A minibinder against a COQ10 START domain protein

The surface that the binder covered on its target, a coenzyme Q-binding protein COQ10 START domain-containing protein from rosids, was a patch of aromatic, leucine and proline side chains, with lysines and other polar residues alongside. Loops, strands and a helix all contributed to it.

Target sequence: MRGDDLSYDGTYRFNFEGEDGIFIEIKKLGTNSRRIRSKIAVNASLDTIWNILTDYEKLADFIPGLAVSKLIDKKDKFARLYQIGQQNLPFGLKFNAKAILDCFEKDIEAFASGKKRDIEFKMAEGDFQFFEGKWSIEQVDKPRPEDGDFSLAQEFETTLSYFVDVKPKLWLPVHLVEGRLCKGIRTNLSCIREEAQKVIHNTLNTQ

Starting binder, a helical protein of 70 residues: MTKAEEAQEIFEEIMREYRELKAAGDEDERKELLLTYILFLRAAYSKASKSEVDFRRKALKVIRDLESLL

A model of the two together, with the target as the first chain:
């Protein structure tokens, strides 16, 4: 067992740190169901990441494997999406995972050292028995140096987290797709980080 | 690796998990494991070209072996 195989009650952890600073952990909920926790450091404000994540129809432009992302309905803090993700399976099989996702955009939670904002999601209909979780963006402010540092404005550190509980429909063994699912999550987090950097660089260049 | 060899490897993985679930007395989990893979392999068999004789034969054998454990 490698040092990334921590378990409380059969939990498996896949640590992908060292390539791009992405943490992924997978926990067995049952024979054919999983809980995945993941996070990435993003050098961008919470608002920047929020705008990227809530621009729902543009997600397919930069997230590989997301073939379709269409906004069906949007009311106040609720969004209903139609999404198609693509997965390759053993034996040359392919699976286009179709889902109607209900997204619940939560209010900013402010605390003494920063702020946090979540998007909770739950599949209403689709190619899973369940698919639900959340995006969580946490921005922690760095203290201003007392010695009169003439650096620019207050610095911060931002973490983007993605949590999902997933159970495919009966015919699809989750074990055959869990590695690809984790790789897909890793890629998606990296692509969101890259998109955030583009937005930041464009803002700095136009000032 | 051929599809027939991959099907055999998958069968061996299923059997390892099956034995663990049987030892733990998890009857509902054992049935779910078997049914999930039977349905998956039937889909793969149905999609396979007729020219894939070795894979089609192996997939049917694995399906039958799993069904016998239900």

In the starting complex, the binder's first two helices made most of the contacts, gathering around target F91 and extending over the target loop from L170 to P173. Every statement about binding here came from a computed assessment of a modelled structure, and nothing was measured. Each mutant was compared with the baseline, the best design up to that point.

Mutant 1. The edit E32->N replaced a glutamate in binder helix 2 that formed a salt bridge with target K167. Predicted affinity decreased, and the edit was dropped. The asparagine only grazed target L170, and binder E29 lost its hydrogen bond to the backbone of target T31. A shorter, neutral side chain probably could not replace the ion pair.

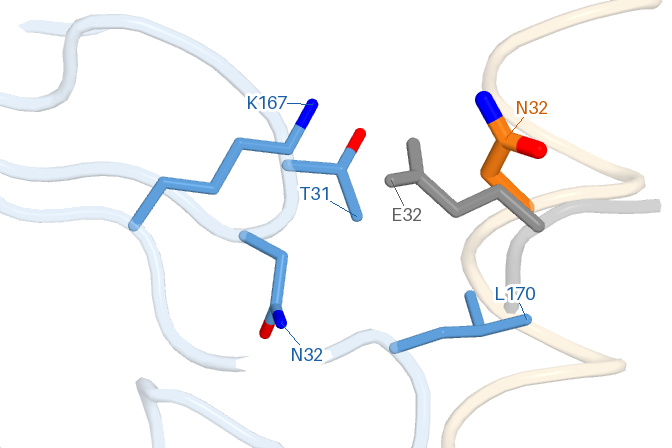
The edit E32->N, with the old side chain in gray, the new one in orange, and target T31, N32, K167 and L170 in blue. Throughout, dashed lines are the polar contacts of just the one model drawn; the description keeps to bonds found in a majority of the models.

Mutant 2. Binder L33, in helix 2, rested against target T31 before the edit L33->I. The mutant was predicted to bind more weakly, so leucine stayed. Isoleucine still touched T31, but binder F40 lost contact with target W171. Branching next to the backbone may have shifted how the helix sat.

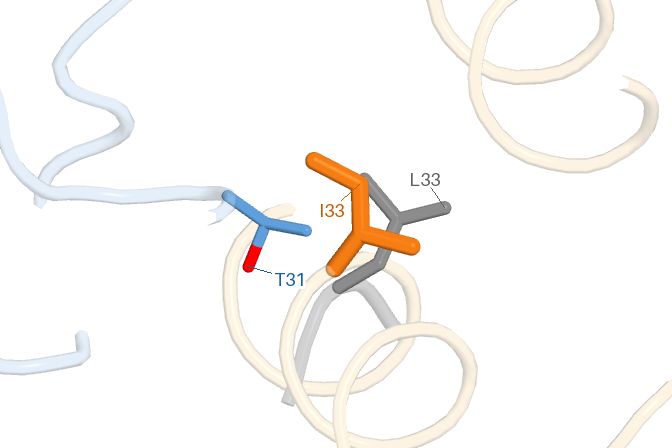
The edit L33->I beside target T31.

Mutant 3. In helix 1, E6->Q removed the charge from a side chain lying against target F91. Predicted affinity was essentially unchanged, and the baseline stood. Glutamine kept the same contact, which suggested that it did not depend on charge.

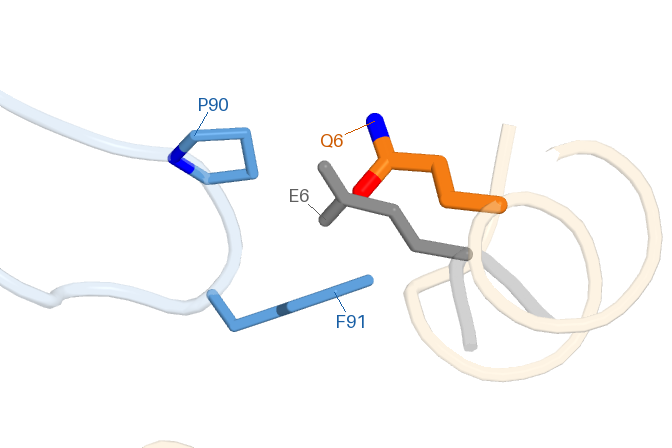
The edit E6->Q with target P90 and F91.

Mutant 4. The edit E13->Y changed a helix 1 glutamate that only brushed target H175. The predicted effect was positive, and the mutant became the baseline. Tyrosine settled against H175, although binder L33 lost contact with target T31. The aromatic ring probably offered the histidine a broader surface than the flexible glutamate had.

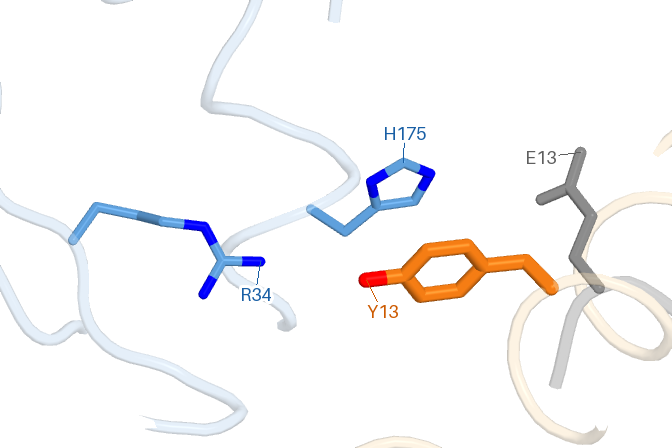
The edit E13->Y with target R34 and H175.

Mutant 5. Binder Y37, in helix 2, lay against target P173 and L176. With Y37->N, the predicted effect was neutral, and tyrosine was retained. Asparagine kept the P173 contact, gave up L176 and formed a hydrogen bond with target H175. This bond, along with small gains elsewhere, may have offset the lost nonpolar contact.

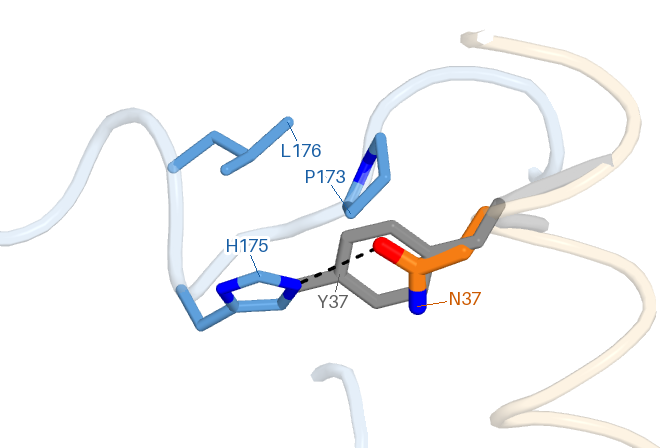
The edit Y37->N with target P173, H175 and L176.

Mutant 6. The edit T36->S removed a methyl group from a helix 2 residue that touched target L170 and P173 and hydrogen bonded to the L170 backbone. This mutant was predicted to bind more tightly and was carried forward. Serine preserved both interactions with L170 but no longer reached P173, while binder L33 regained target T31. The smaller side chain may have fitted more comfortably against the loop.

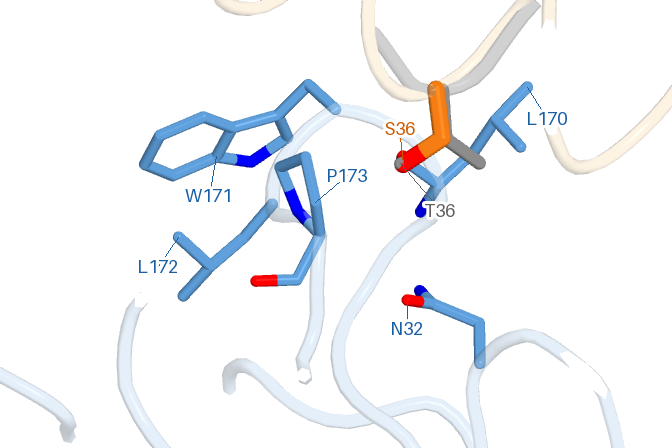
The edit T36->S with target N32 and the loop from L170 to P173.

Mutant 7. Binder E17, in helix 1, formed a salt bridge with target K28. Under E17->Y, predicted affinity decreased sharply, and the edit was discarded. Tyrosine lay against K28 and hydrogen bonded to it, but these neutral contacts were apparently a poor substitute for an opposite charge.

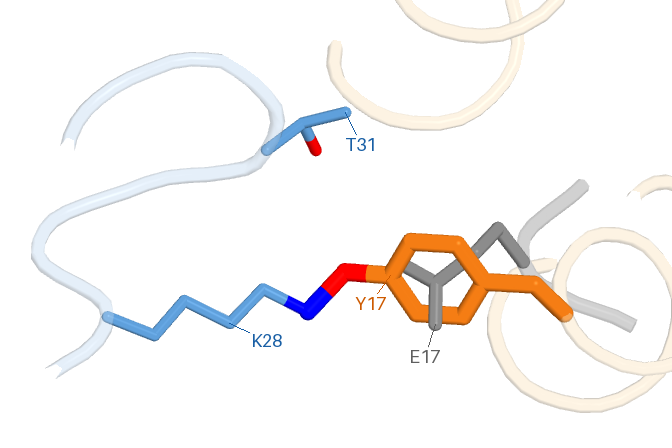
The edit E17->Y with target K28 and T31.

Mutant 8. The edit E32->D shortened the helix 2 partner of target K167 while preserving its charge. The predicted effect was negative, so glutamate remained. Aspartate leaned on target L170 and made no salt bridge. Together with the asparagine mutant, this suggested that the position needed the length of glutamate to reach the lysine.

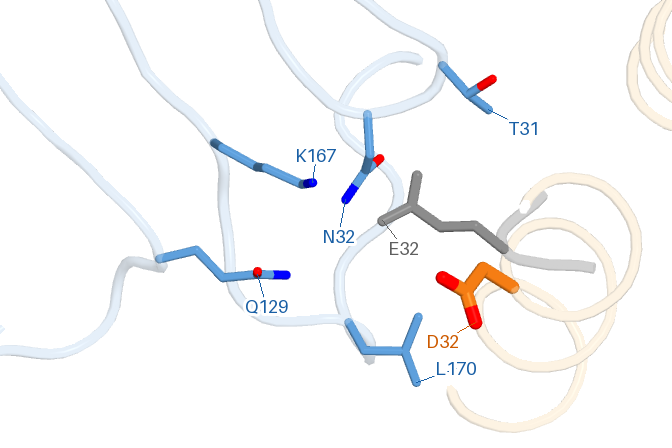
The edit E32->D with target T31, N32, Q129, K167 and L170.

Mutant 9. In helix 2, A43->L enlarged an alanine that made only glancing contact with target L93. Predicted affinity increased, and the edit joined the baseline. Leucine reached target W171, and binder K3 formed a hydrogen bond to the backbone of target F91. Covering more of the tryptophan's nonpolar surface was the likely benefit.

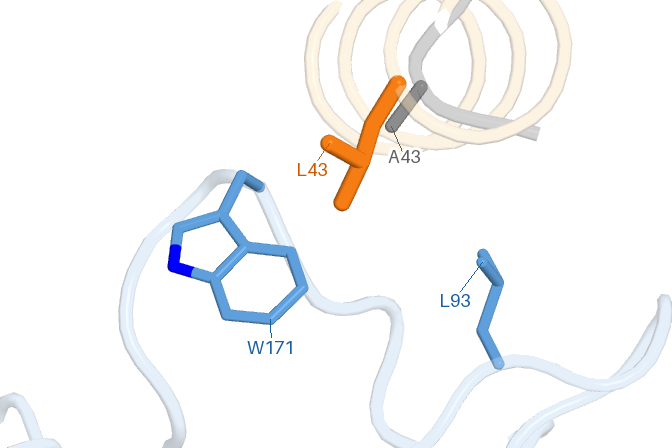
The edit A43->L with target L93 and W171.

Mutant 10. The edit K31->R exchanged basic residues at a helix 2 position with no lasting target contact. The mutant was predicted to bind about as tightly as the baseline and was not adopted. Arginine found no steady partner either, which probably explained the indifference.

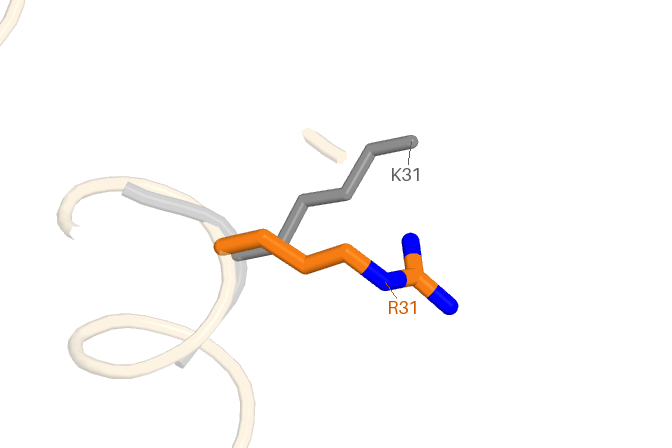
The edit K31->R, with no target residue near enough to be drawn.

Mutant 11. Binder S36 touched target L170 and hydrogen bonded to its backbone before the edit S36->D. The predicted effect was strongly negative, and serine was kept. Aspartate touched L170 and P173 and bonded instead to target N32 and the W171 backbone. Binder E29 lost its bond to the backbone of target T31, and binder F40 lost target L172. Burying a charge that could not donate a hydrogen bond as the hydroxyl could may have cost more than the new bonds repaid.

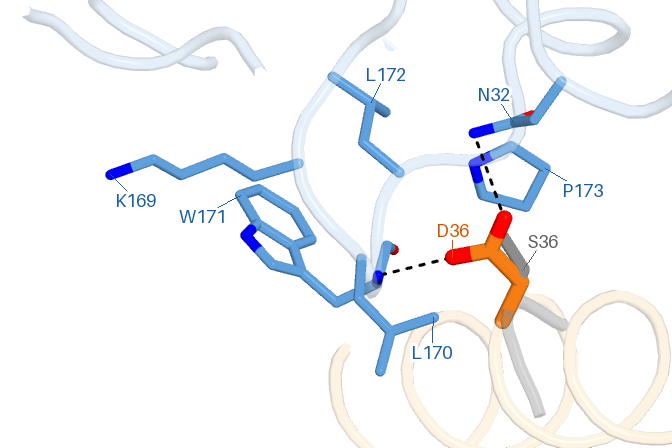
The edit S36->D with target N32 and residues K169 to P173.

Mutant 12. The edit F40->L altered the helix 2 residue nestled among target L89, P90, F91, L93, W171, L172, P173 and L176. The mutant was predicted to bind far more weakly and was set aside. Leucine retained only L89, P90 and F91, and binder Y37 lost target P173. Despite new contacts elsewhere, the smaller side chain seemed unable to span the hydrophobic patch.

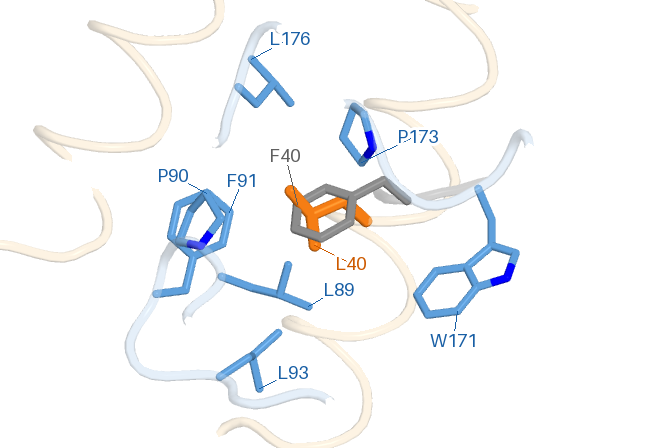
The edit F40->L among target L89, P90, F91, L93, W171, P173 and L176.

Mutant 13. With L33->F, an aromatic ring replaced the helix 2 leucine resting on target T31. Predicted affinity hardly moved, and the baseline was unchanged. Phenylalanine only skimmed T31, but binder L21 and E29 came to rest against that threonine and may have compensated.

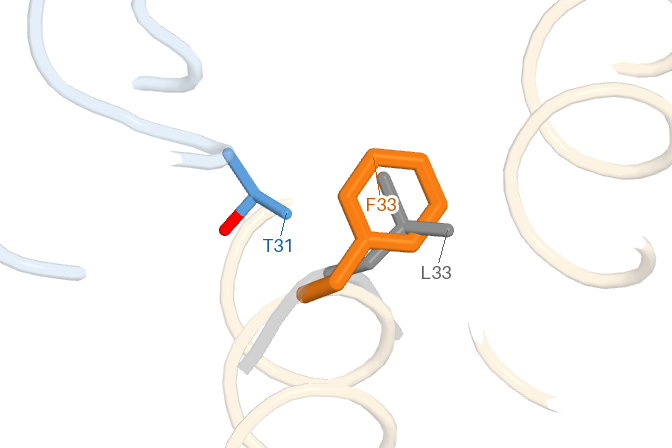
The edit L33->F beside target T31.

Mutant 14. Binder K47, in helix 2, lay against target L93. The edit K47->Y had no appreciable predicted effect and was not carried forward. Tyrosine touched the same leucine, suggesting that a ring and the hydrocarbon stem of lysine served about equally well.

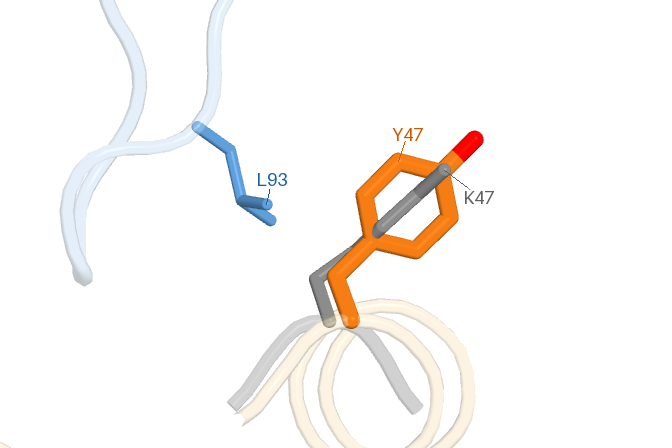
The edit K47->Y beside target L93.

Mutant 15. The edit F40->M put a flexible chain in place of the ring that bridged the target segments around F91 and W171. Predicted affinity decreased steeply, and phenylalanine stayed. Methionine held target P90, P173 and L176 but lost the rest of the patch. Like leucine, it covered only part of the site, so hydrophobicity without the ring's size and shape appeared insufficient.

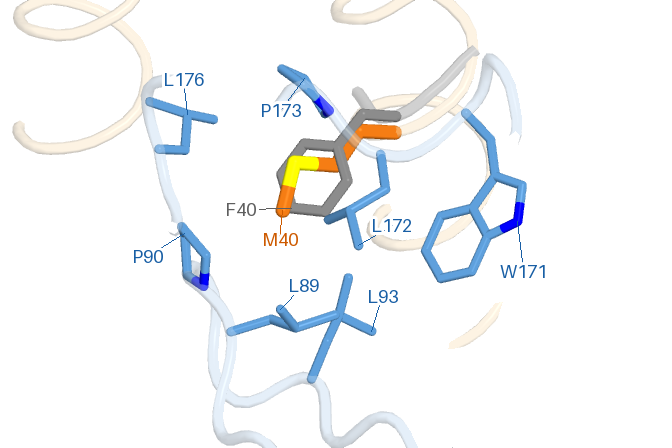
The edit F40->M among target L89, P90, L93, W171, L172, P173 and L176.

The best design overall carried E13->Y + T36->S + A43->L. It was predicted to bind far more tightly than the starting binder, and its interface was modelled with confidence.

Final sequence: MTKAEEAQEIFEYIMREYRELKAAGDEDERKELLLSYILFLRLAYSKASKSEVDFRRKALKVIRDLESLL

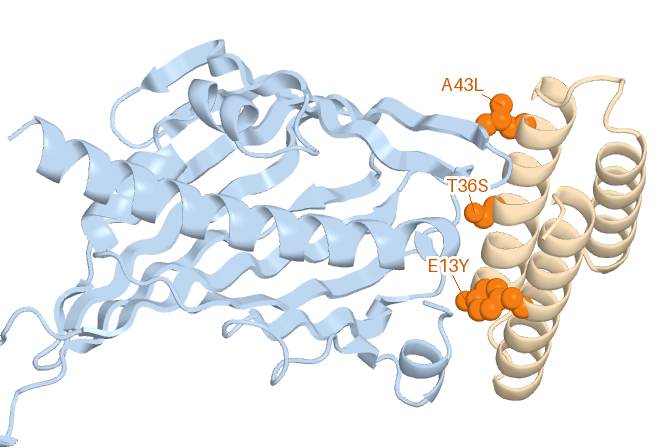
The whole final complex, with the target in pale blue, the binder in pale orange and the side chains that differ from the start as orange spheres.

The predictions favored a binder anchored by a broad aromatic side chain at position 40, where phenylalanine spanned the target's hydrophobic patch. Binder K3, E6, A7, I10, L41, A44 and F55 surrounded target F91, although of these only E6 was varied. Around this center, the predictions preferred leucine at 43 against target W171, tyrosine at 13 against target H175, and a small hydroxyl side chain at 36 for the backbone of target L170. On the polar side, they favored glutamates at 17 and 32, paired with target K28 and K167.

Binder positions 6, 31, 37 and 47 tolerated the replacements tried, and position 33 accepted phenylalanine but not isoleucine. The predictions argued against shortening the glutamate at 32, and most strongly against a nonaromatic residue at 40, an acid at 36 or trading the charge at 17 for tyrosine.